# A minibinder for a bacterial WD40 repeat protein

The binder covers a patch of strands and loops on a bacterial WD40 repeat domain-containing protein, where exposed hydrophobic side chains lie among glycines and small polar residues. All structures and binding outcomes here are computed, with none measured in the lab.

Target sequence: MGIYGVLSANFSPNGQTIVSTSHDNTLKLWNLNGQCLHTFTGHSIGVLSANFSPDGQTIISASHDNTLKLWNLNGQCLHTFTGHSNLVQSANFSPDGQTIIST

Starting binder, a helical protein of 74 residues: SPGSEQAKALFRILADEPGGEEALARALVNYLRRQADRLSPEDRQALEEFYEALERGEDFRPYLERFLRIAFSQ

The two are predicted to dock like this:
Amino acid sequence: MGIYGVLSANFSPNGQTIVSTSHDNTLKLWNLNGQCLHTFTGHSIGVLSANFSPDGQTIISASHDNTLKLWNLNGQCLHTFTGHSNLVQSANFSPDGQTIIST
Amino acid sequence: SPGSEQAKALFRILADEPGGEEALARALVNYLRRQADRLSPEDRQALEEFYEALERGEDFRPYLERFLRIAFSQ
């Protein structure tokens, strides 16, 4: 059930790239020409959502593995947020980029 | 315009995956909502209808085609 394909996508603030998430436990960063610039690995279960920071320099992801991960655009996981007792369905940055909001 | 043709290429690649077309449509709505001050009142209303079509599981493709042109026609 739903183990294929894209779960979510979001444009970067300047509209020049898009981040997509997948049941294959990855995120992918794309340019508008359809080239995959990076594949982000590290989540152990499907990635439900990903969003850019307001400055476009980082991505926050939420996964069925009950974690959030913060990534730079070079594909490195900068931090893993744990401690969630229920499935995390989405994560985003506050408008000033200083906090992360999960639901 | 080059932005419009580029966006079509990306949509073809991702939309061929299950769930990809809807995910891209939602991404476009979210992106354009952040730029709503640059849209006409008519386009703002249509954007809300686009969002509503997505939420109700209705045919969103006419909105998707319209808003791809708006977002990337330069």

Binder helix 1 lies against target I18, W30 and L32 to G34. The following loop meets target G5 and V6, helix 2 crosses target S8 to F11 and G15, and helix 4 reaches target F11 and L32.

Each design is made from, and compared with, the working design, meaning the best so far. Residues belong to the binder unless labelled as the target's.

## Design 1

What is the expected affinity change for Q6F+I13L?

Prediction: A large decrease. In helix 1, Q6 packs against target L32 and N33 and hydrogen-bonds to the latter. Phenylalanine cannot make that bond and only grazes target L32. L13 lacks isoleucine's contacts with target W30 and G34, and L10 loses both too, suggesting a loosened helix.

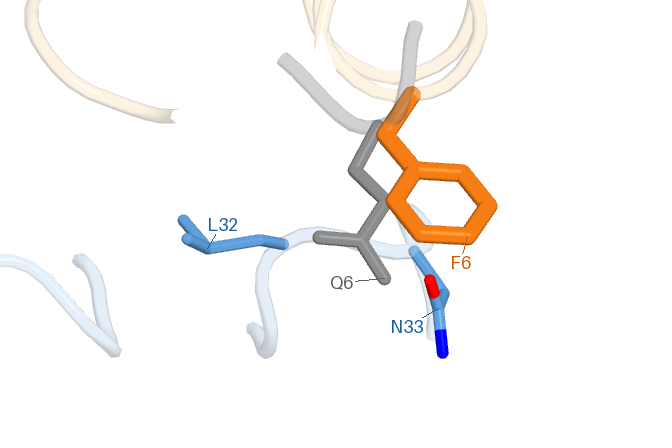
Q6F beside target L32 and N33, with the old side chain gray, the new one orange and target residues blue. Throughout, dashed lines are the polar contacts of just the one model drawn; the text counts only contacts that most of the models share.

## Design 2

Would dropping L10Q+Y31F+F72Y mean missing a better binder?

Prediction: No, binding declines steeply. L10 nestles among target I18, W30, L32 and G34, whereas polar glutamine reaches only target L32 and N33, probably a poor trade in a greasy site. F31 keeps tyrosine's partners, but Y72 leaves target F11. Binder F11 gains target I18, while Q6 loses its packing.

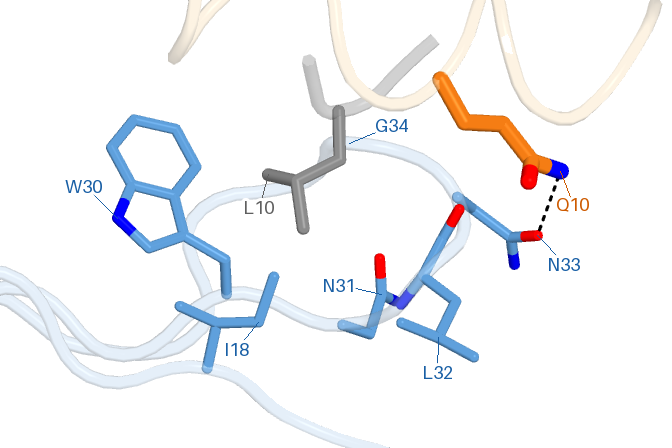
L10Q with target I18, W30, L32, N33 and G34.

## Design 3

Would A9F+L14M+Y31M be expected to bind more weakly or more strongly?

Prediction: Much more weakly. F9 gains packing against target N33, but M14 trades target W30 for V6, and I13 also leaves that tryptophan. In helix 2, M31 holds target F11 but loses G15. Uncovering the tryptophan may contribute, though no change is isolated.

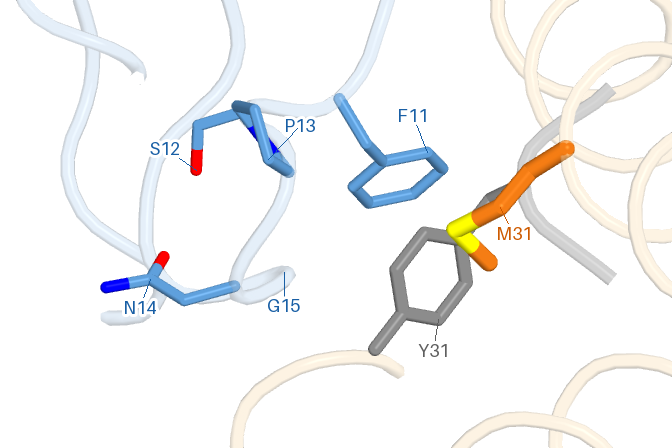
Y31M beside target F11 to G15.

## Design 4

True or false: I13T strengthens predicted binding.

Prediction: False; binding is essentially unchanged. Threonine, branched like isoleucine but smaller and more polar, keeps target W30 and loses G34. L14 gains target I18 and L24 gains target F11, while Q6 stops packing against target N33. These shifts may cancel out. The starting binder remains the working design.

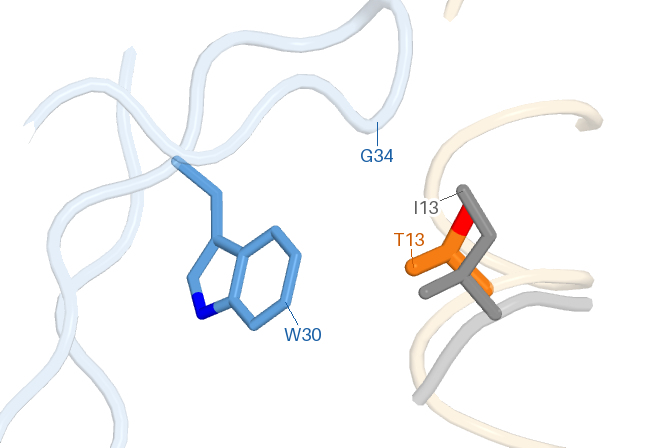
I13T with target W30 and G34.

## Design 5

Does L10F+P18V+G19K do anything to modelled binding?

Prediction: Yes, it weakens it greatly. No reliable pose emerges, so the new contacts are unknown. Phenylalanine may crowd the L10 site. The other changes replace a rigid proline and a flexible glycine, possibly reshaping the loop where P18 rests on target G5 and forms a backbone hydrogen bond with target V6.

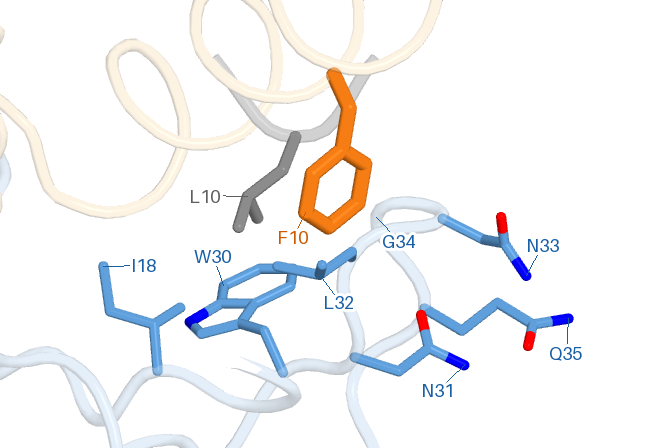
L10F, laid onto the earlier design's pose, near target I18, W30, L32 and G34.

## Design 6

Summarise the predicted binding consequence of A27R+Y31H.

Prediction: Sharply reduced binding. The model cannot place this binder confidently. A27 sits against target A9, N10 and F11, where a long, charged arginine may not fit. Histidine also offers a smaller, more polar ring than Y31 presents to target F11 and G15.

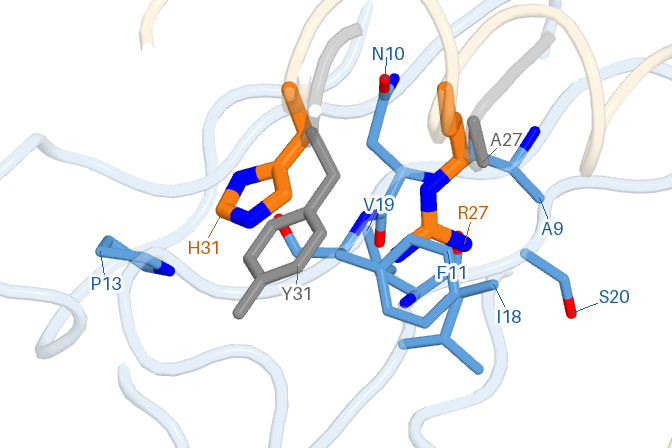
A27R+Y31H, laid onto the earlier design's pose, near target A9, N10, F11 and P13.

## Design 7

How is affinity expected to change with A9R+L10Y+Y31F?

Prediction: It decreases. R9 finds no lasting partner, and Y10 only skims target N31 to G34, giving up leucine's packing. Q6 loses target L32. F31 keeps target F11 and G15 and adds N14, so position 10 seems the likelier culprit.

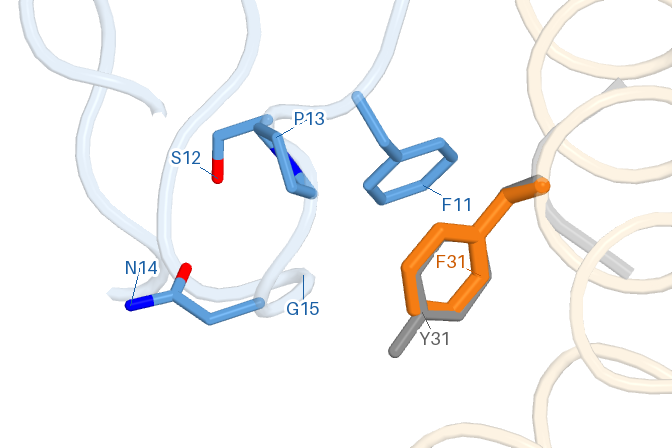
Y31F beside target F11, N14 and G15.

## Design 8

Would passing over I13T+L54I+P62D mean missing a better binder?

Prediction: Yes, it binds better. T13 keeps target W30, and L10 gains a backbone hydrogen bond to target L32. Positions 54 (helix 3) and 62 (helix 4) have no steady target contact before or after. Since I13T alone is neutral, one or both presumably help indirectly, perhaps through the fold. This becomes the working design.

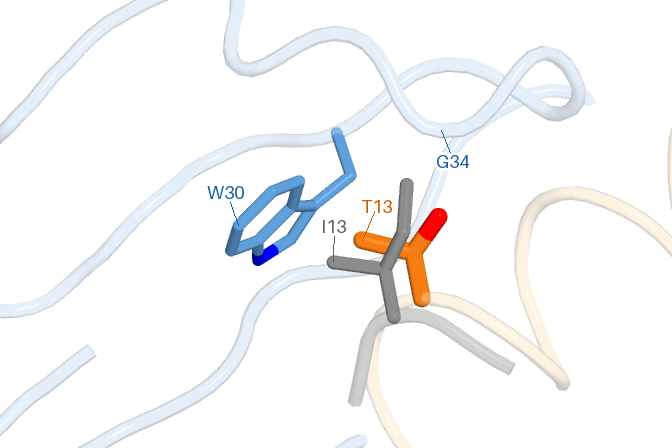
I13T with target W30 and G34.

## Design 9

Is L28F predicted to bind more weakly or more strongly?

Prediction: More weakly. Like leucine, the new ring in helix 2 packs against target F11. L24 gains target I18, but F72 loses target F11, suggesting that the extra bulk displaces a useful neighbour.

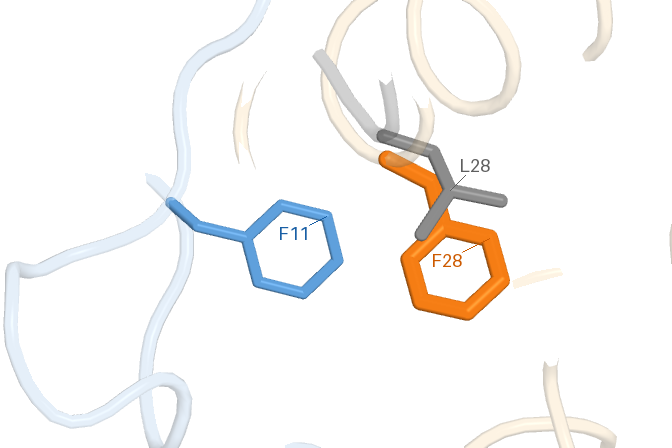
L28F against target F11.

## Design 10

True or false: A7Q strengthens modelled binding.

Prediction: False; binding gets weaker. A7 in helix 1 brushes target L32, whereas glutamine makes no steady contact. The backbone hydrogen bond from L10 to target L32 disappears, so the longer side chain may shift the helix.

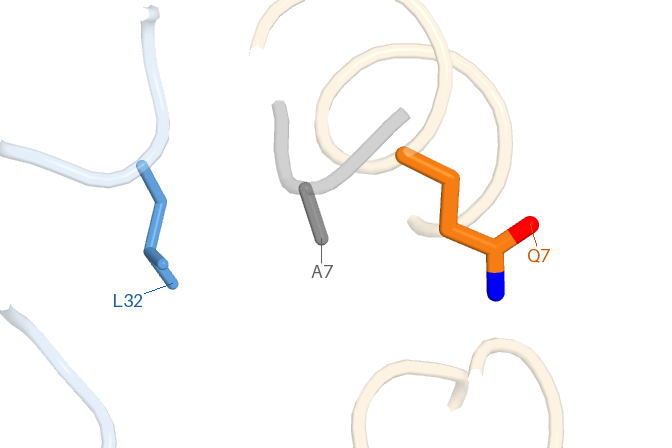
A7Q near target L32.

## Design 11

Does A7L+Y31R affect predicted binding at all?

Prediction: Yes, it weakens it greatly. L7 only brushes target L32, as alanine does, and L10 again loses its backbone hydrogen bond. R31 retains target F11 and swaps packing on target G15 for a hydrogen bond to its backbone. Bulk at 7, loss of the ring at 31, or both may be responsible.

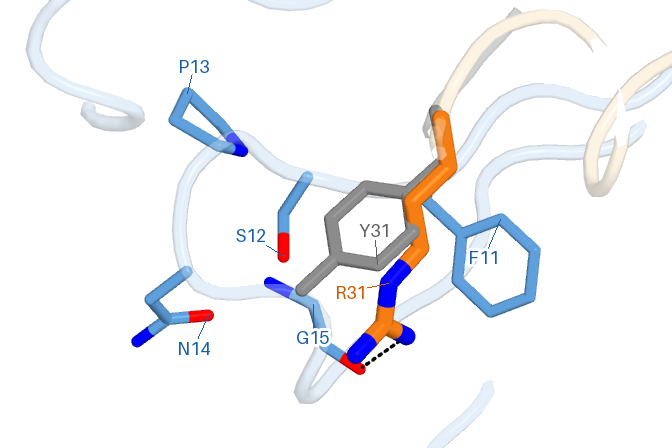
Y31R beside target F11 to G15.

## Design 12

Summarise the expected effect of L10Y+L14V on binding.

Prediction: Greatly reduced binding. Y10 reaches target F11 and keeps I18 and L32, but loses target W30, G34 and the backbone hydrogen bond. The shorter V14 only grazes target V6 and W30, and Q6 leaves target L32. Both leucines' packing on the tryptophan is gone, a plausible cause.

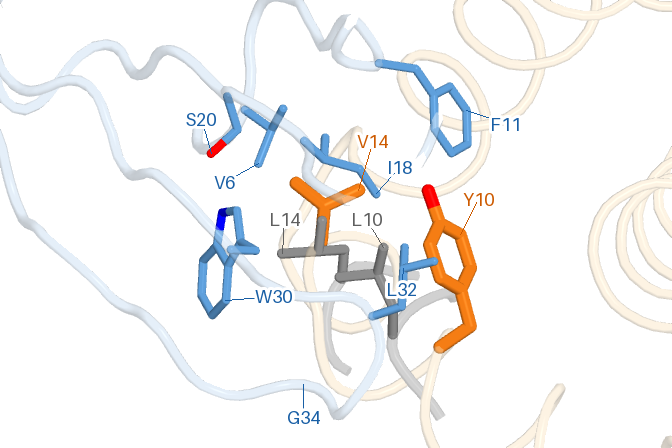
L10Y+L14V among target V6, F11, I18, W30, L32 and G34.

## Design 13

What is the expected affinity change for L28W?

Prediction: A large decrease. Tryptophan still contacts target F11, and T13 gains target G34, but F72 loses target F11 as it does with L28F. The bigger ring fares worse, consistent with limited room here.

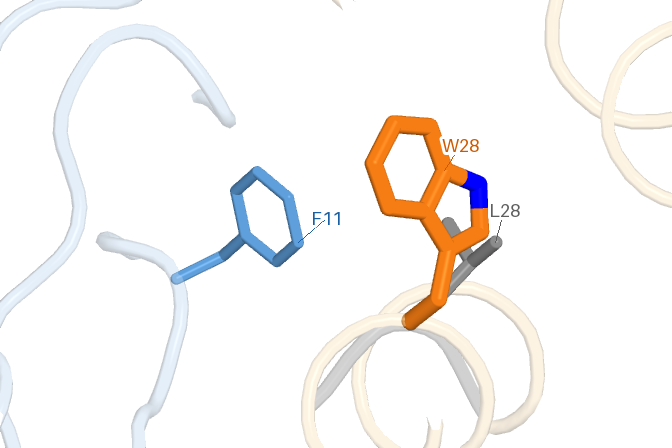
L28W against target F11.

## Design 14

Would leaving out Q6I+A7Q+A27Q mean overlooking a better binder?

Prediction: No, binding falls sharply. The pose is too uncertain to assign contacts. Q6I replaces a polar residue beside target L32, A7Q is already unfavorable alone, and A27Q may overfill the space against target A9, N10 and F11.

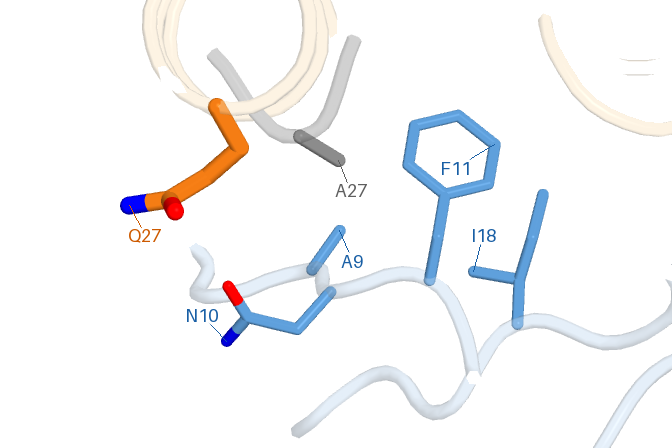
A27Q near target A9, N10, F11 and I18.

## Design 15

Should S4V+K8F bind more weakly or more strongly in the model?

Prediction: More strongly. Two polar helix 1 residues become hydrophobic, but neither position steadily touches the target before or after. Contacts do not explain the gain or say which change matters. Both are carried into the working design.

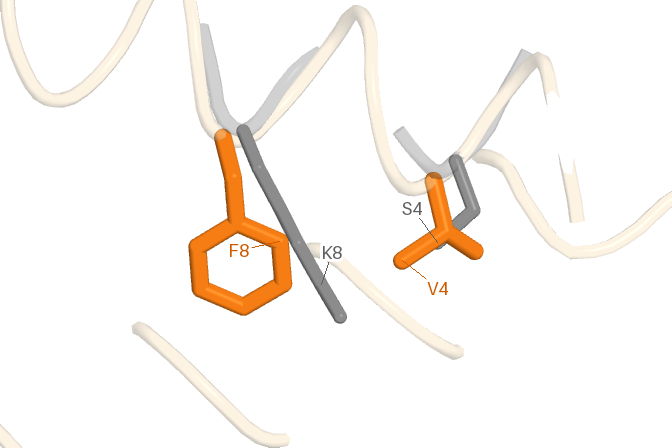
S4V+K8F, with no target residue close enough to be drawn.

## Design 16

True or false: F11Y strengthens predicted binding.

Prediction: True, binding improves. This change adds a hydroxyl in helix 1, where neither ring makes steady target contact. F72 gains packing against target G15, so the benefit may come from adjusting how the helices sit together. The working design takes up F11Y.

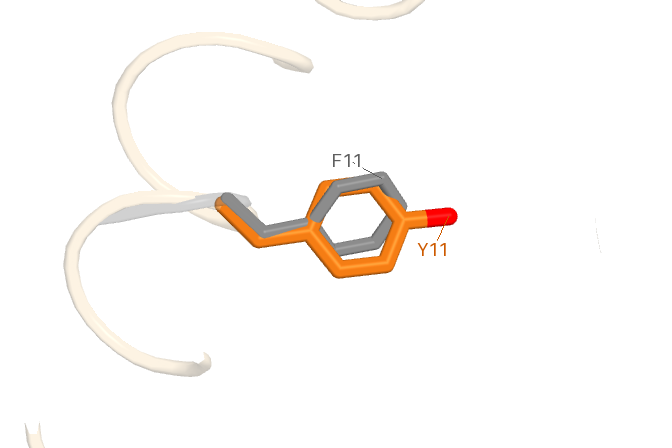
F11Y, with no target residue close enough to be drawn.

## What this target wants from a binder

The best design overall carries S4V+K8F+F11Y+I13T+L54I+P62D. It has a confidently modelled interface and is predicted to bind far better than the starting binder.

Final sequence: SPGVEQAFALYRTLADEPGGEEALARALVNYLRRQADRLSPEDRQALEEFYEAIERGEDFRDYLERFLRIAFSQ

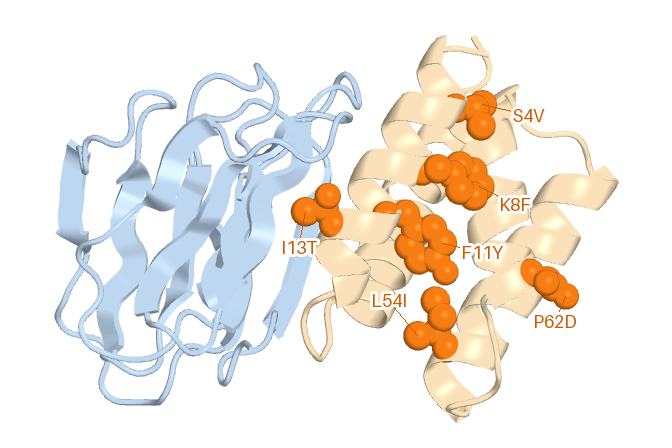
The final complex, with the target pale blue, the binder pale orange and side chains that differ from the start as orange spheres.

The predictions favor well-fitted hydrophobic side chains in two clusters. Around target W30 and L32, keep leucine at 10 and 14, with threonine or isoleucine at 13 and Q6 hydrogen-bonding to target N33. Around target F11, keep L24, L28, Y31 and F72, with a small alanine at 27. Between the clusters, E17, P18 and A23 meet target V6, with P18 supplying a backbone hydrogen bond.

The clearest things to avoid, each tested alone, are aromatic rings at 28 and glutamine at 7. Every design that replaces Q6, L10, L14, P18, A27, Y31 or F72 also fares worse, though always alongside other changes. The predicted gains come from preserving these contacts while changing positions mostly outside the interface.